User: The target is 2-polyprenyl-6-hydroxyphenol methylase from Pseudomonadota.

Target sequence: MSESWDDYAPGWDSNEAVIAYADKAHQALIQVMDPAGFRVLDFGCGTGLLSERLSPSAASIVALDPAPKMIAVLENKGLSNVATITAGLDPKLAAEHPLLTPGFDLIVASSALAFVPDYVETVSLLKQLLKPGGRLIQWDWLKKQDDEGAGFSPHQIRSAMTAAGLVDCTVSTAFSVQAGGDKMDVLMGVARNN

Starting nanobody, numbered sequentially along its chain: QVQLVETGGGLVQAGGSLRLSCAASGNSISRYIAGWYRQAPGKQRELVAAIGILGVAKYADSVQGRFTISRDNAKNAVYLQMNSLTPEDTAVYFCNASVRSIRRGGELVDYWGQGTQVTVSS

This is the structural model for those sequences.
């Protein structure tokens, strides 16, 4: 992630498409699981729209994003069970950070994994942070595998999750968002750590 | 591949307005970050405005409040409304579309138009 995301922080939470995405991702999550009592990682949390929706039911949330202005917006929301990390995820952080090393029942990555430098390596790091039986959920734009542009094919998501050692992988078109005058489909990938 | 073609440049008096258009072809730009950059003679190209996939925009300090970037994915187009122009806005304006490519190991991929001249006279 880069500092360029910080400049988008003003106006992020008031954008209709951003709000719709967060609402629909949360709705899709609760259709497949109950996060009550879970220790959750919100990977690439941005301003924390998904953390905000999960906070009432989750036991605790760790929200990670490298953009300090995004994290500042999240912190101003005053969510008592959310702790923040202003950093990009790398092997050292995953192995050593005291908020990360206990592991998670659920990791959510909402519109974040398309923007990391190395998708496959990042999925592998996220798998390492899951408790046994924990799940990873990814939401990203649907695209054909050979296309440029932000997003994934279902095969790319399934392949990365399987290569990381996750099981019971499912990938579906979970919802659509109107953006820029266009209906854009969003994939949801769900996988479990043994 | 994406091709970008800018239109709407020209000569305008200080205090005036222009609207730049960028038509994309070859592929949809709906999953790209779109932007406008400018380059005045003897200066480096600088960011003017960018707009994310979901439509949230950012602006250079020098244009904040005067310029508005927008996108219309159905028309595969990006726009820059420029108001309250000053001679310091004189430059060649370039449309840009960018994305991190999973296929290229996360490298940033940029596409650029050939530019349109904007000249602001006093």
């Amino acid at each position: 992630m880069s500092e360029s995301w910080d400049d988008y922080a003003p106006g992020w939470d008031s954008n209709e498409a951003v709000i719709a995405y967060a609402d629909k991702a949360h709705q899709a999550l609760i259709q497949v699981m109950d996060p009550a009592g879970f220790r959750v990682l919100d990977f690439g949390c941005g301003t924390g729209l998904l953390s905000e929706r999960l906070s009432p039911s989750a036991a605790s949330i760790v929200a990670l994003d490298p953009a300090p202005k995004m994290i500042a917006v999240l912190e101003n929301k005053g969510l008592s069970n959310v702790a923040t990390i202003t950093a990009g995820l790398d092997p050292k952080l995953a192995a050593e950070h005291p908020l990360l090393t206990p592991g998670f029942d659920l990791i959510v990555a909402s519109s974040a994994l398309a923007f990391v430098p190395d998708y496959v390596e990042t999925v592998s790091l996220l798998k390492q942070l899951l408790k046994p039986g924990g799940r990873l959920i990814q939401w990203d734009w649907l695209k054909k595998q050979d296309d440029e542009g932000a997003g994934f094919s279902p095969h790319q998501i399934r392949s990365a999750m399987t290569a990381a050692g996750l099981v019971d992988c499912t990938v579906s078109t979970a919802f659509s968002v109107q953006a820029g005058g266009d209906k854009m489909d969003v994939l949801m990938g769900v996988a479990r750590n043994n | 591949q994406v091709q970008l073609v800018e239109t709407g440049g020209g000569l305008v008096q200080a205090g005036g307005s222009l609207r730049l258009s960028c038509a994309a072809s070859g592929n949809s730009i709906s999953r790209y970050i779109a932007g406008w950059y400018r380059q005045a003679p003897g200066k480096q190209r600088e960011l003017v405005a960018a707009i994310g996939i979901l439509g949230v925009a950012k602006y250079a300090d020098s244009v904040q409040g005067r310029f508005t970037i927008s996108r219309d994915n159905a028309k595969n187009a990006v726009y820059l409304q420029m108001n309250s122009l000053t001679p310091e806005d004189t430059a060649v304006y370039f449309c840009n579309a960018s994305v991190r490519s999973i296929r290229r190991g996360g490298e940033l991929v940029d596409y650029w138009g050939q530019g349109t001249q904007v000249t602001v006279s006093s």

Expert: All structures and binding outcomes here are computed predictions, with no measurements behind them.

User: The binder's I102, in CDR3, rests against target Y119 and F152. If I102R goes in, is the complex more or less stable?

Expert: More stable, as predicted. R102 keeps both contacts and adds hydrogen bonds to the target backbone at A114 and V116. Isoleucine's side chain cannot donate such bonds, which probably explains the gain. This variant becomes the reference for further mutations.

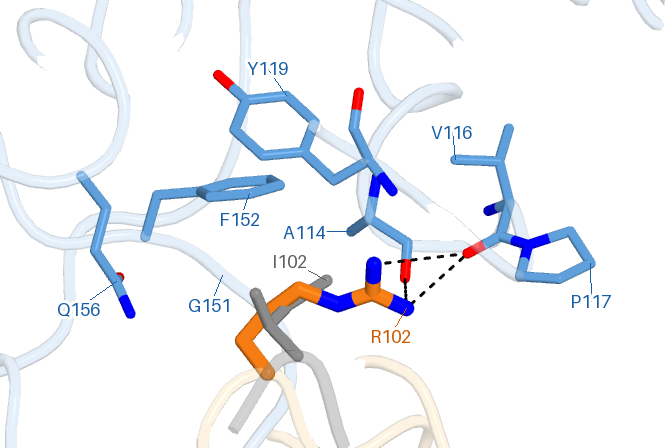
I102R near target A114, V116, Y119 and F152, with the old side chain gray, the new one orange and target residues blue. The close-ups each come from a single predicted structure, whose polar contacts are dashed; the description keeps to bonds found in a majority of the models.

User: In CDR1, Y32 hydrogen-bonds to target E148 and lies against G149. What's the binding outcome of Y32G?

Expert: A large predicted reduction. G32 makes no lasting contact, and the binder docks differently. Removing the ring likely costs both contact surface and loop rigidity.

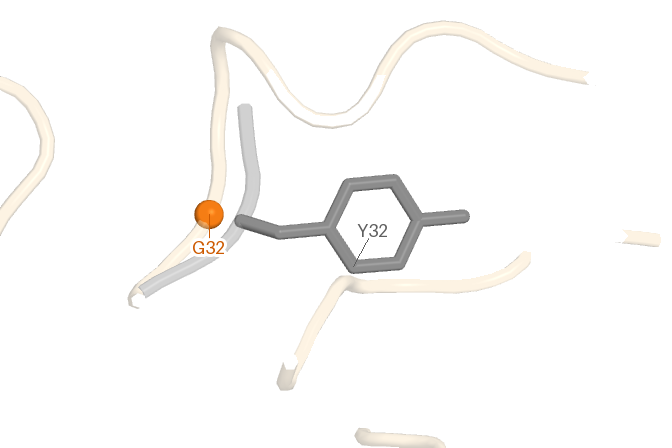
Y32G, with the old binder laid onto the new pose.

User: Y32 has those same partners, and S101 in CDR3 touches target E148. With Y32F/S101N, does the binder become less sticky?

Expert: No, it is modelled as about equally sticky, so the reference stays. F32 lies against target E148 and G149, while N101 has no stable partner. The tyrosine hydroxyl seems dispensable, although the paired mutation could mask an effect.

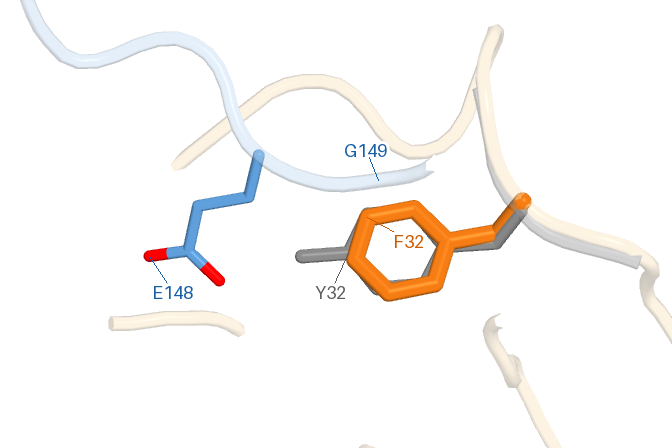
Y32F beside target E148 and G149.

User: I33 in CDR1 contacts target W5, and R103 in CDR3 leans on target D146 and bonds to its backbone. Is I33T/R103D deleterious to binding?

Expert: No, it is predicted to be advantageous and becomes the reference. T33 only grazes target Y8, while D103 forms a salt bridge with K143 and a hydrogen bond with Q156. Binder R31 also pairs with target D147. Better charge matching is a plausible cause, but neither mutation is tested alone.

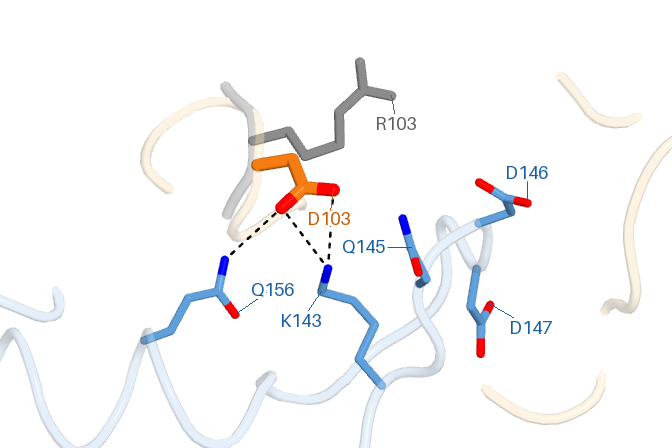
R103D among target K143, D146, D147 and Q156.

User: N27 in CDR1 bonds to the backbone of target D146. In CDR3, V99 sits on target G149 and A150, and D110 brushes target M1. Up, down, or flat: binding after N27Q/V99E/D110F?

Expert: Far down, in the prediction. The binder cannot be placed reliably, so its new contacts are unknown. Forcing a charge into the snug V99 site may be costly, but any of the three mutations could contribute.

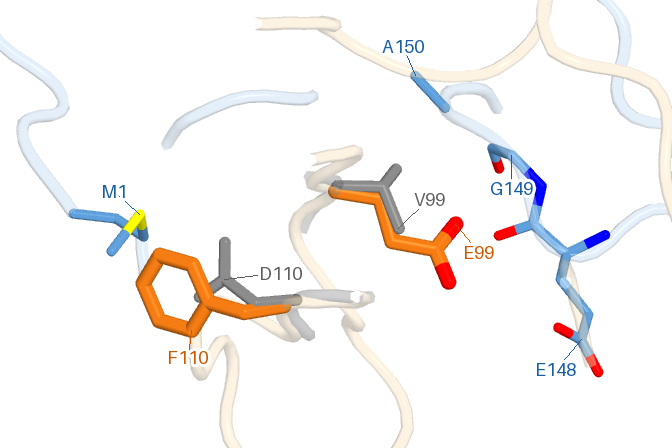
D110F and V99E laid onto the earlier pose, near target M1, E148, G149 and A150.

User: L54 in CDR2 nestles against target A17, V18 and W141, and its backbone bonds to N15. My colleague thinks L54V binds more poorly than the reference. Is that true?

Expert: Yes, the prediction agrees. V54 keeps those partners and adds target W12, so its contacts alone don't explain the drop. The shorter, branched valine may fill the hydrophobic patch less well, and binder R31 loses its salt bridge to target D147.

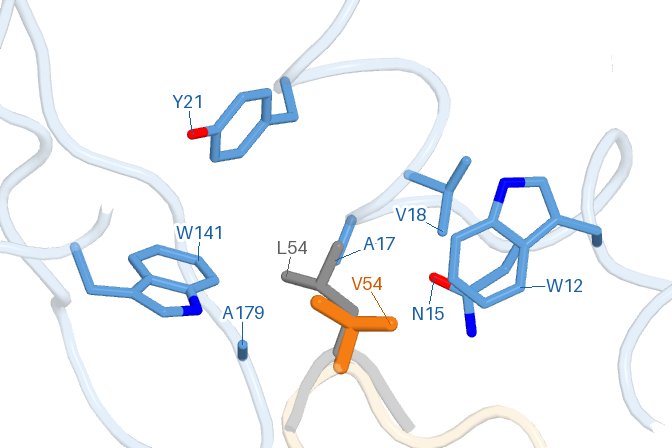
L54V among target W12, N15, A17, V18 and W141.

User: R31 in CDR1 contacts target W141, G149, A150 and M184 and pairs with D147. Binder R102 touches target F152 and bonds to the V116 backbone. Would R31H/R102I make the complex more or less stable?

Expert: About equally stable, as computed, and it is not kept. H31 preserves the packing, reaches target K143 and adds a hydrogen bond to the A150 backbone. I102 meets target A114, Y119 and F152. Since arginine wins at 102 in the earlier comparison, the two mutations may offset each other.

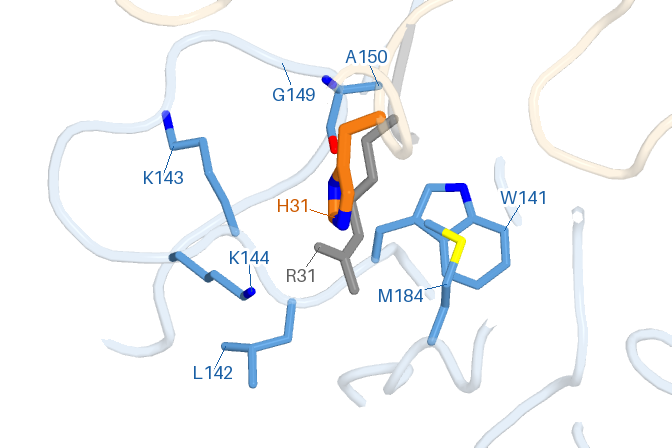
R31H beside target W141, K143, G149, A150 and M184.

User: R100 in CDR3 forms a salt bridge with target E3, bonds to the F115 backbone and lies along F115, V116 and P117. What does R100M do to binding?

Expert: It brings a large predicted reduction. M100 merely skims target A114, F115 and V116, and the pose shifts. Methionine is long but uncharged, so arginine's polar links probably help anchor this loop.

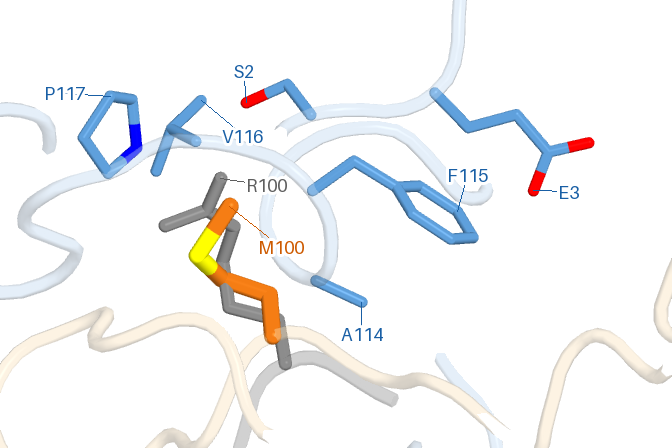
R100M near target E3, A114, F115, V116 and P117.

User: G55 in CDR2 makes only glancing contact with target N15. Does G55Y leave the binder less sticky?

Expert: Yes, less sticky in the model. Y55 reaches target A179 and G180, but binder R31 loses its contacts with target W141 and D147. The added bulk may unsettle more valuable interactions, or the turn may need glycine's flexibility.

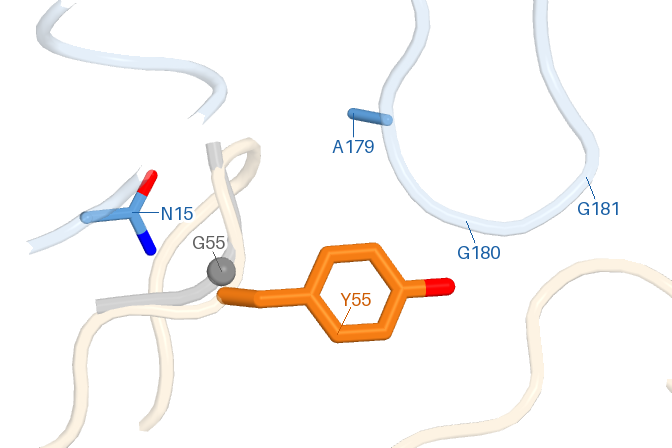
G55Y near target N15, A179 and G180.

User: S101 has no stable target partner in the current reference. Is S101W deleterious?

Expert: No, it is advantageous for predicted binding and joins the reference. W101 spreads over target F115, V116 and P117, the pose shifts, and binder K58 gains a salt bridge with target D7. The broad indole probably covers a hydrophobic surface that serine cannot.

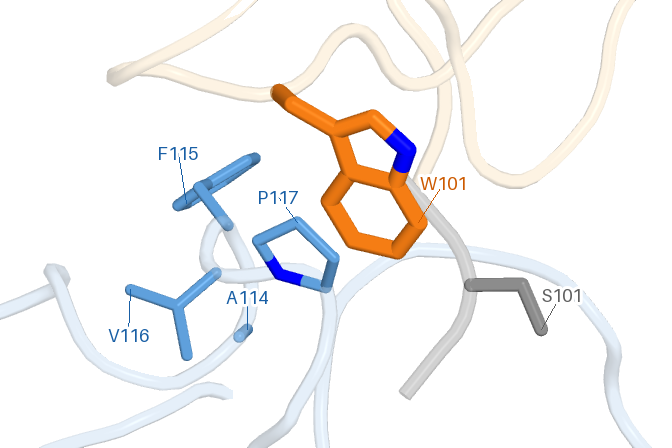
S101W beside target F115, V116 and P117, with the old binder laid onto the new pose.

User: T33 and the CDR2 residue A50 both graze target E3 and Y8. R102 now contacts target W5 and F115 and forms a salt bridge with D65. Is binding up, down, or flat after T33H/A50M/R102I?

Expert: Sharply down, as modelled. H33 hydrogen-bonds to target E3 and Y8, M50 stays marginal, and I102 moves to target A114, Y119 and F152. The D65 salt bridge goes, as does the one between binder R100 and target E3. Those losses may outweigh the new bonds, though no single mutation can be blamed.

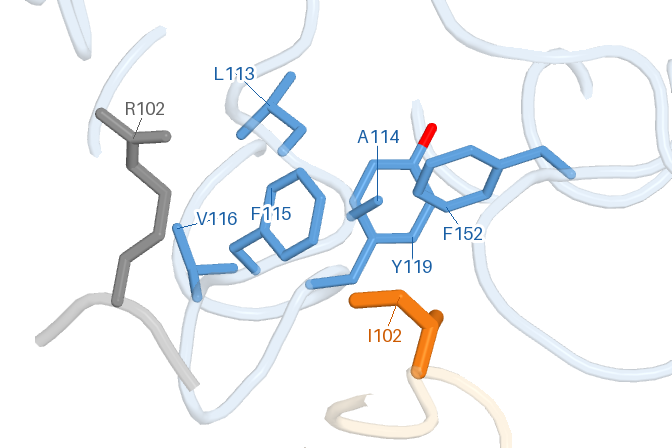
R102I near target A114, F115, Y119 and F152, with the old binder laid onto the new pose.

User: G52 in CDR2 just reaches target Y8, and E107 in CDR3 has no lasting contact. Does G52A/E107K bind more poorly than the reference, as my colleague suspects?

Expert: No, predicted binding is comparable, and the reference stands. A52 settles against target Y8, and K107 forms a salt bridge with target E3. The contacts don't explain why these additions bring no gain.

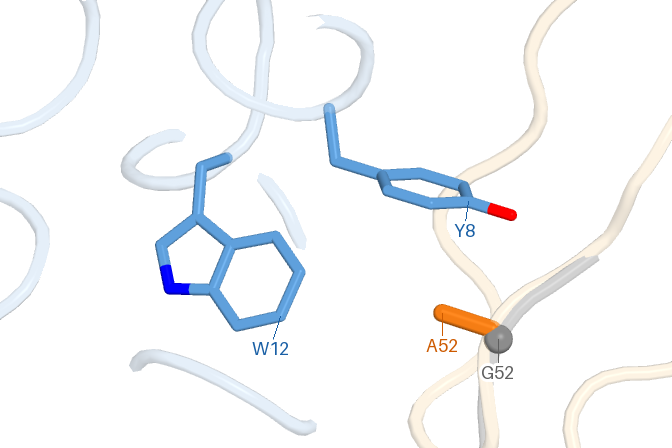
G52A beside target Y8 and W12.

User: N27 now hydrogen-bonds to target D147, and Y111 in CDR3 to target E148. With N27S/Y111R, is the complex more or less stable?

Expert: About equally stable by prediction, so neither is kept. S27 hardly reaches target D147, while R111 forms a salt bridge with target E148. This acidic loop seems to tolerate some exchange of polar partners.

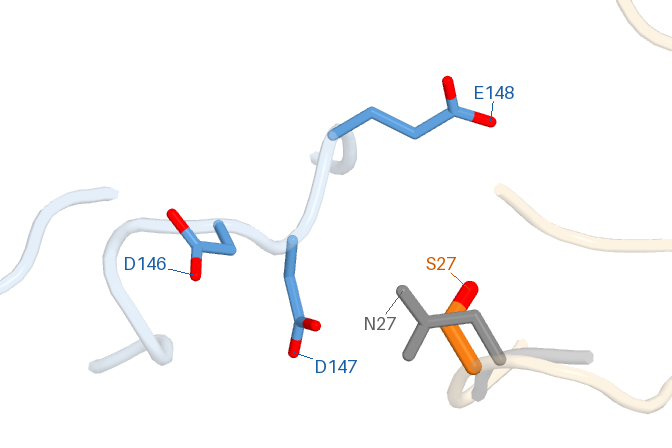
N27S near target D146, D147 and E148.

User: Y32 lies against target E148 and G149 and bonds to the G149 backbone, while R102 holds target W5, D65 and F115. What's the outcome of Y32R/R102P?

Expert: A large reduction in computed binding. R32 pairs with target E148, but P102 gives up the arginine's partners for target A114 and F152. Proline has neither a charge nor a backbone NH, which may explain losing the D65 salt bridge and a backbone bond to target F115. Y32R could share the blame.

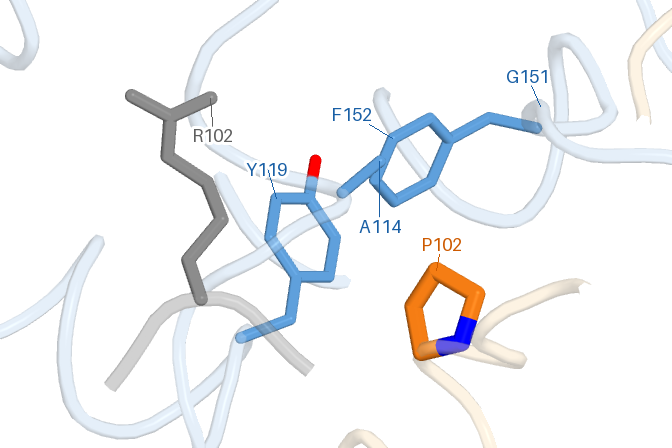
R102P near target A114, Y119 and F152, with the old binder laid onto the new pose.

User: W101 covers target F115, V116 and P117, and R104 in CDR3 also touches P117. Does W101S/R104S make the binder less sticky?

Expert: Yes, it is expected to be less sticky. Neither serine keeps hold of the target, and binder K58 loses its salt bridge with target D7. This fits the earlier gain from tryptophan alone, though the share due to R104 is unresolved.

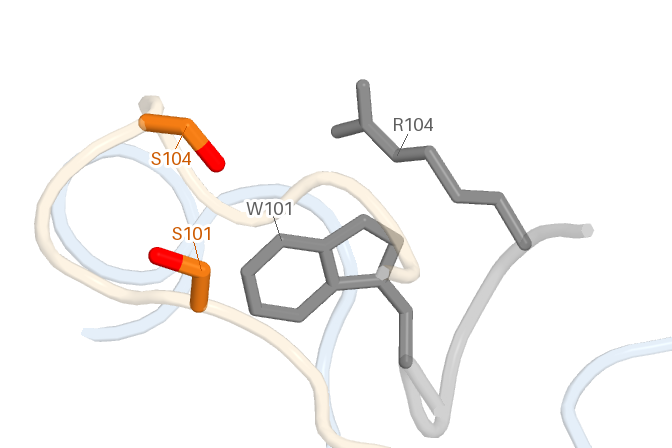
W101S and R104S, with the old binder laid onto the new pose.

User: Y32 still meets target E148 and G149, G52 brushes target Y8, and S98 in CDR3 grazes target E3. Is Y32L/G52A/S98N deleterious?

Expert: No, the prediction finds it advantageous, and all three enter the reference. L32 keeps contact with target G149, A52 rests on target Y8, and N98 hydrogen-bonds to target E3. Firming up two marginal contacts may be the benefit, but this variant cannot divide the credit.

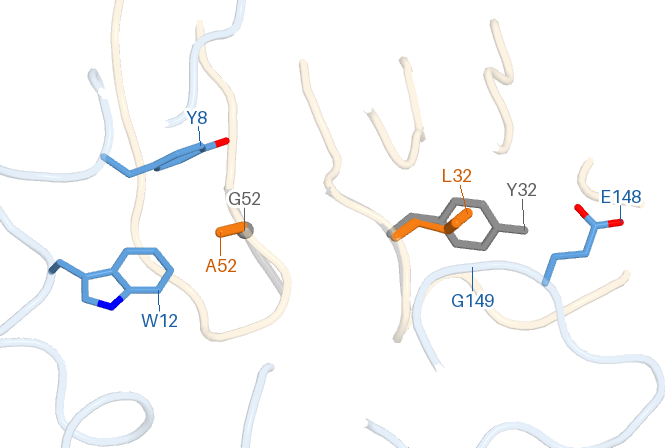
Y32L and G52A with target Y8, W12, E148 and G149.

User: N98 now hydrogen-bonds to target E3. Up, down, or flat after N98D?

Expert: Predicted binding goes down. D98 puts a negative charge beside target E3 in place of a hydrogen-bond donor. Since the two side chains are nearly the same size, repulsion and the lost bond are the likely causes.

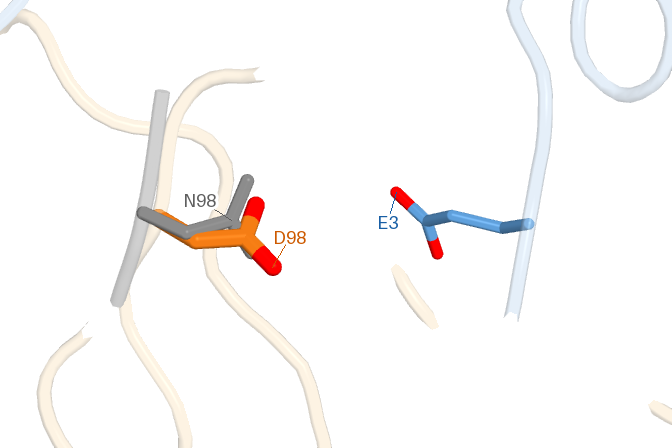
N98D beside target E3.

User: S28 in CDR1 lightly touches target E148. My colleague expects S28N to bind more poorly than the reference. Is that so?

Expert: No, modelled binding is comparable, and the reference is unchanged. N28 makes backbone hydrogen bonds with target D146 and E148 and also bonds to D147. These may do little more than replace bonds to water.

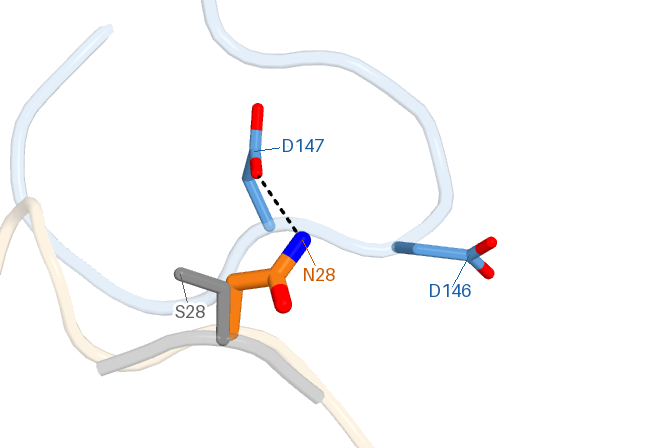
S28N beside target D146 and D147.

User: Which design is best overall?

Expert: The one carrying Y32L/I33T/G52A/S98N/S101W/I102R/R103D. It is predicted to bind far better than the start, with a confidently modelled interface.

Its sequence: QVQLVETGGGLVQAGGSLRLSCAASGNSISRLTAGWYRQAPGKQRELVAAIAILGVAKYADSVQGRFTISRDNAKNAVYLQMNSLTPEDTAVYFCNANVRWRDRGGELVDYWGQGTQVTVSS

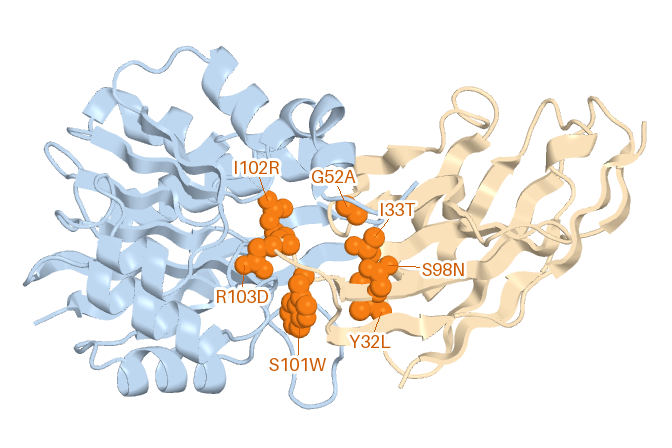
The whole final complex, with the target pale blue, the binder pale orange and side chains that differ from the start as orange spheres.

User: What does this target want from a binder?

Expert: The predictions favor a CDR3 that combines charge matching with hydrophobic cover. The clearest evidence, from single mutations, supports a neutral hydrogen-bond donor at 98 and arginine at 100, both facing target E3, and tryptophan at 101 over target F115, V116 and P117. Arginine is also favored at 102, where it ends up paired with target D65, although isoleucine is tolerated there alongside R31H in an earlier pose.

In CDR1, position 31 lies against target W141 and M184 as either arginine or histidine, and 32 appears to need a sizeable hydrophobic or aromatic side chain over target G149. In CDR2, leucine is favored over valine at 54, against target A17, V18 and W141. Binder T33, A52 and D103 belong to improved variants, but their separate value is unknown.

The predictions argue against glycine at 32, tyrosine at 55, an acid at 98 and methionine at 100. Glutamate at 99 and proline at 102 are suspect too, though seen only in combinations. Extra contacts often bring no predicted gain, especially when they come at the expense of existing salt bridges.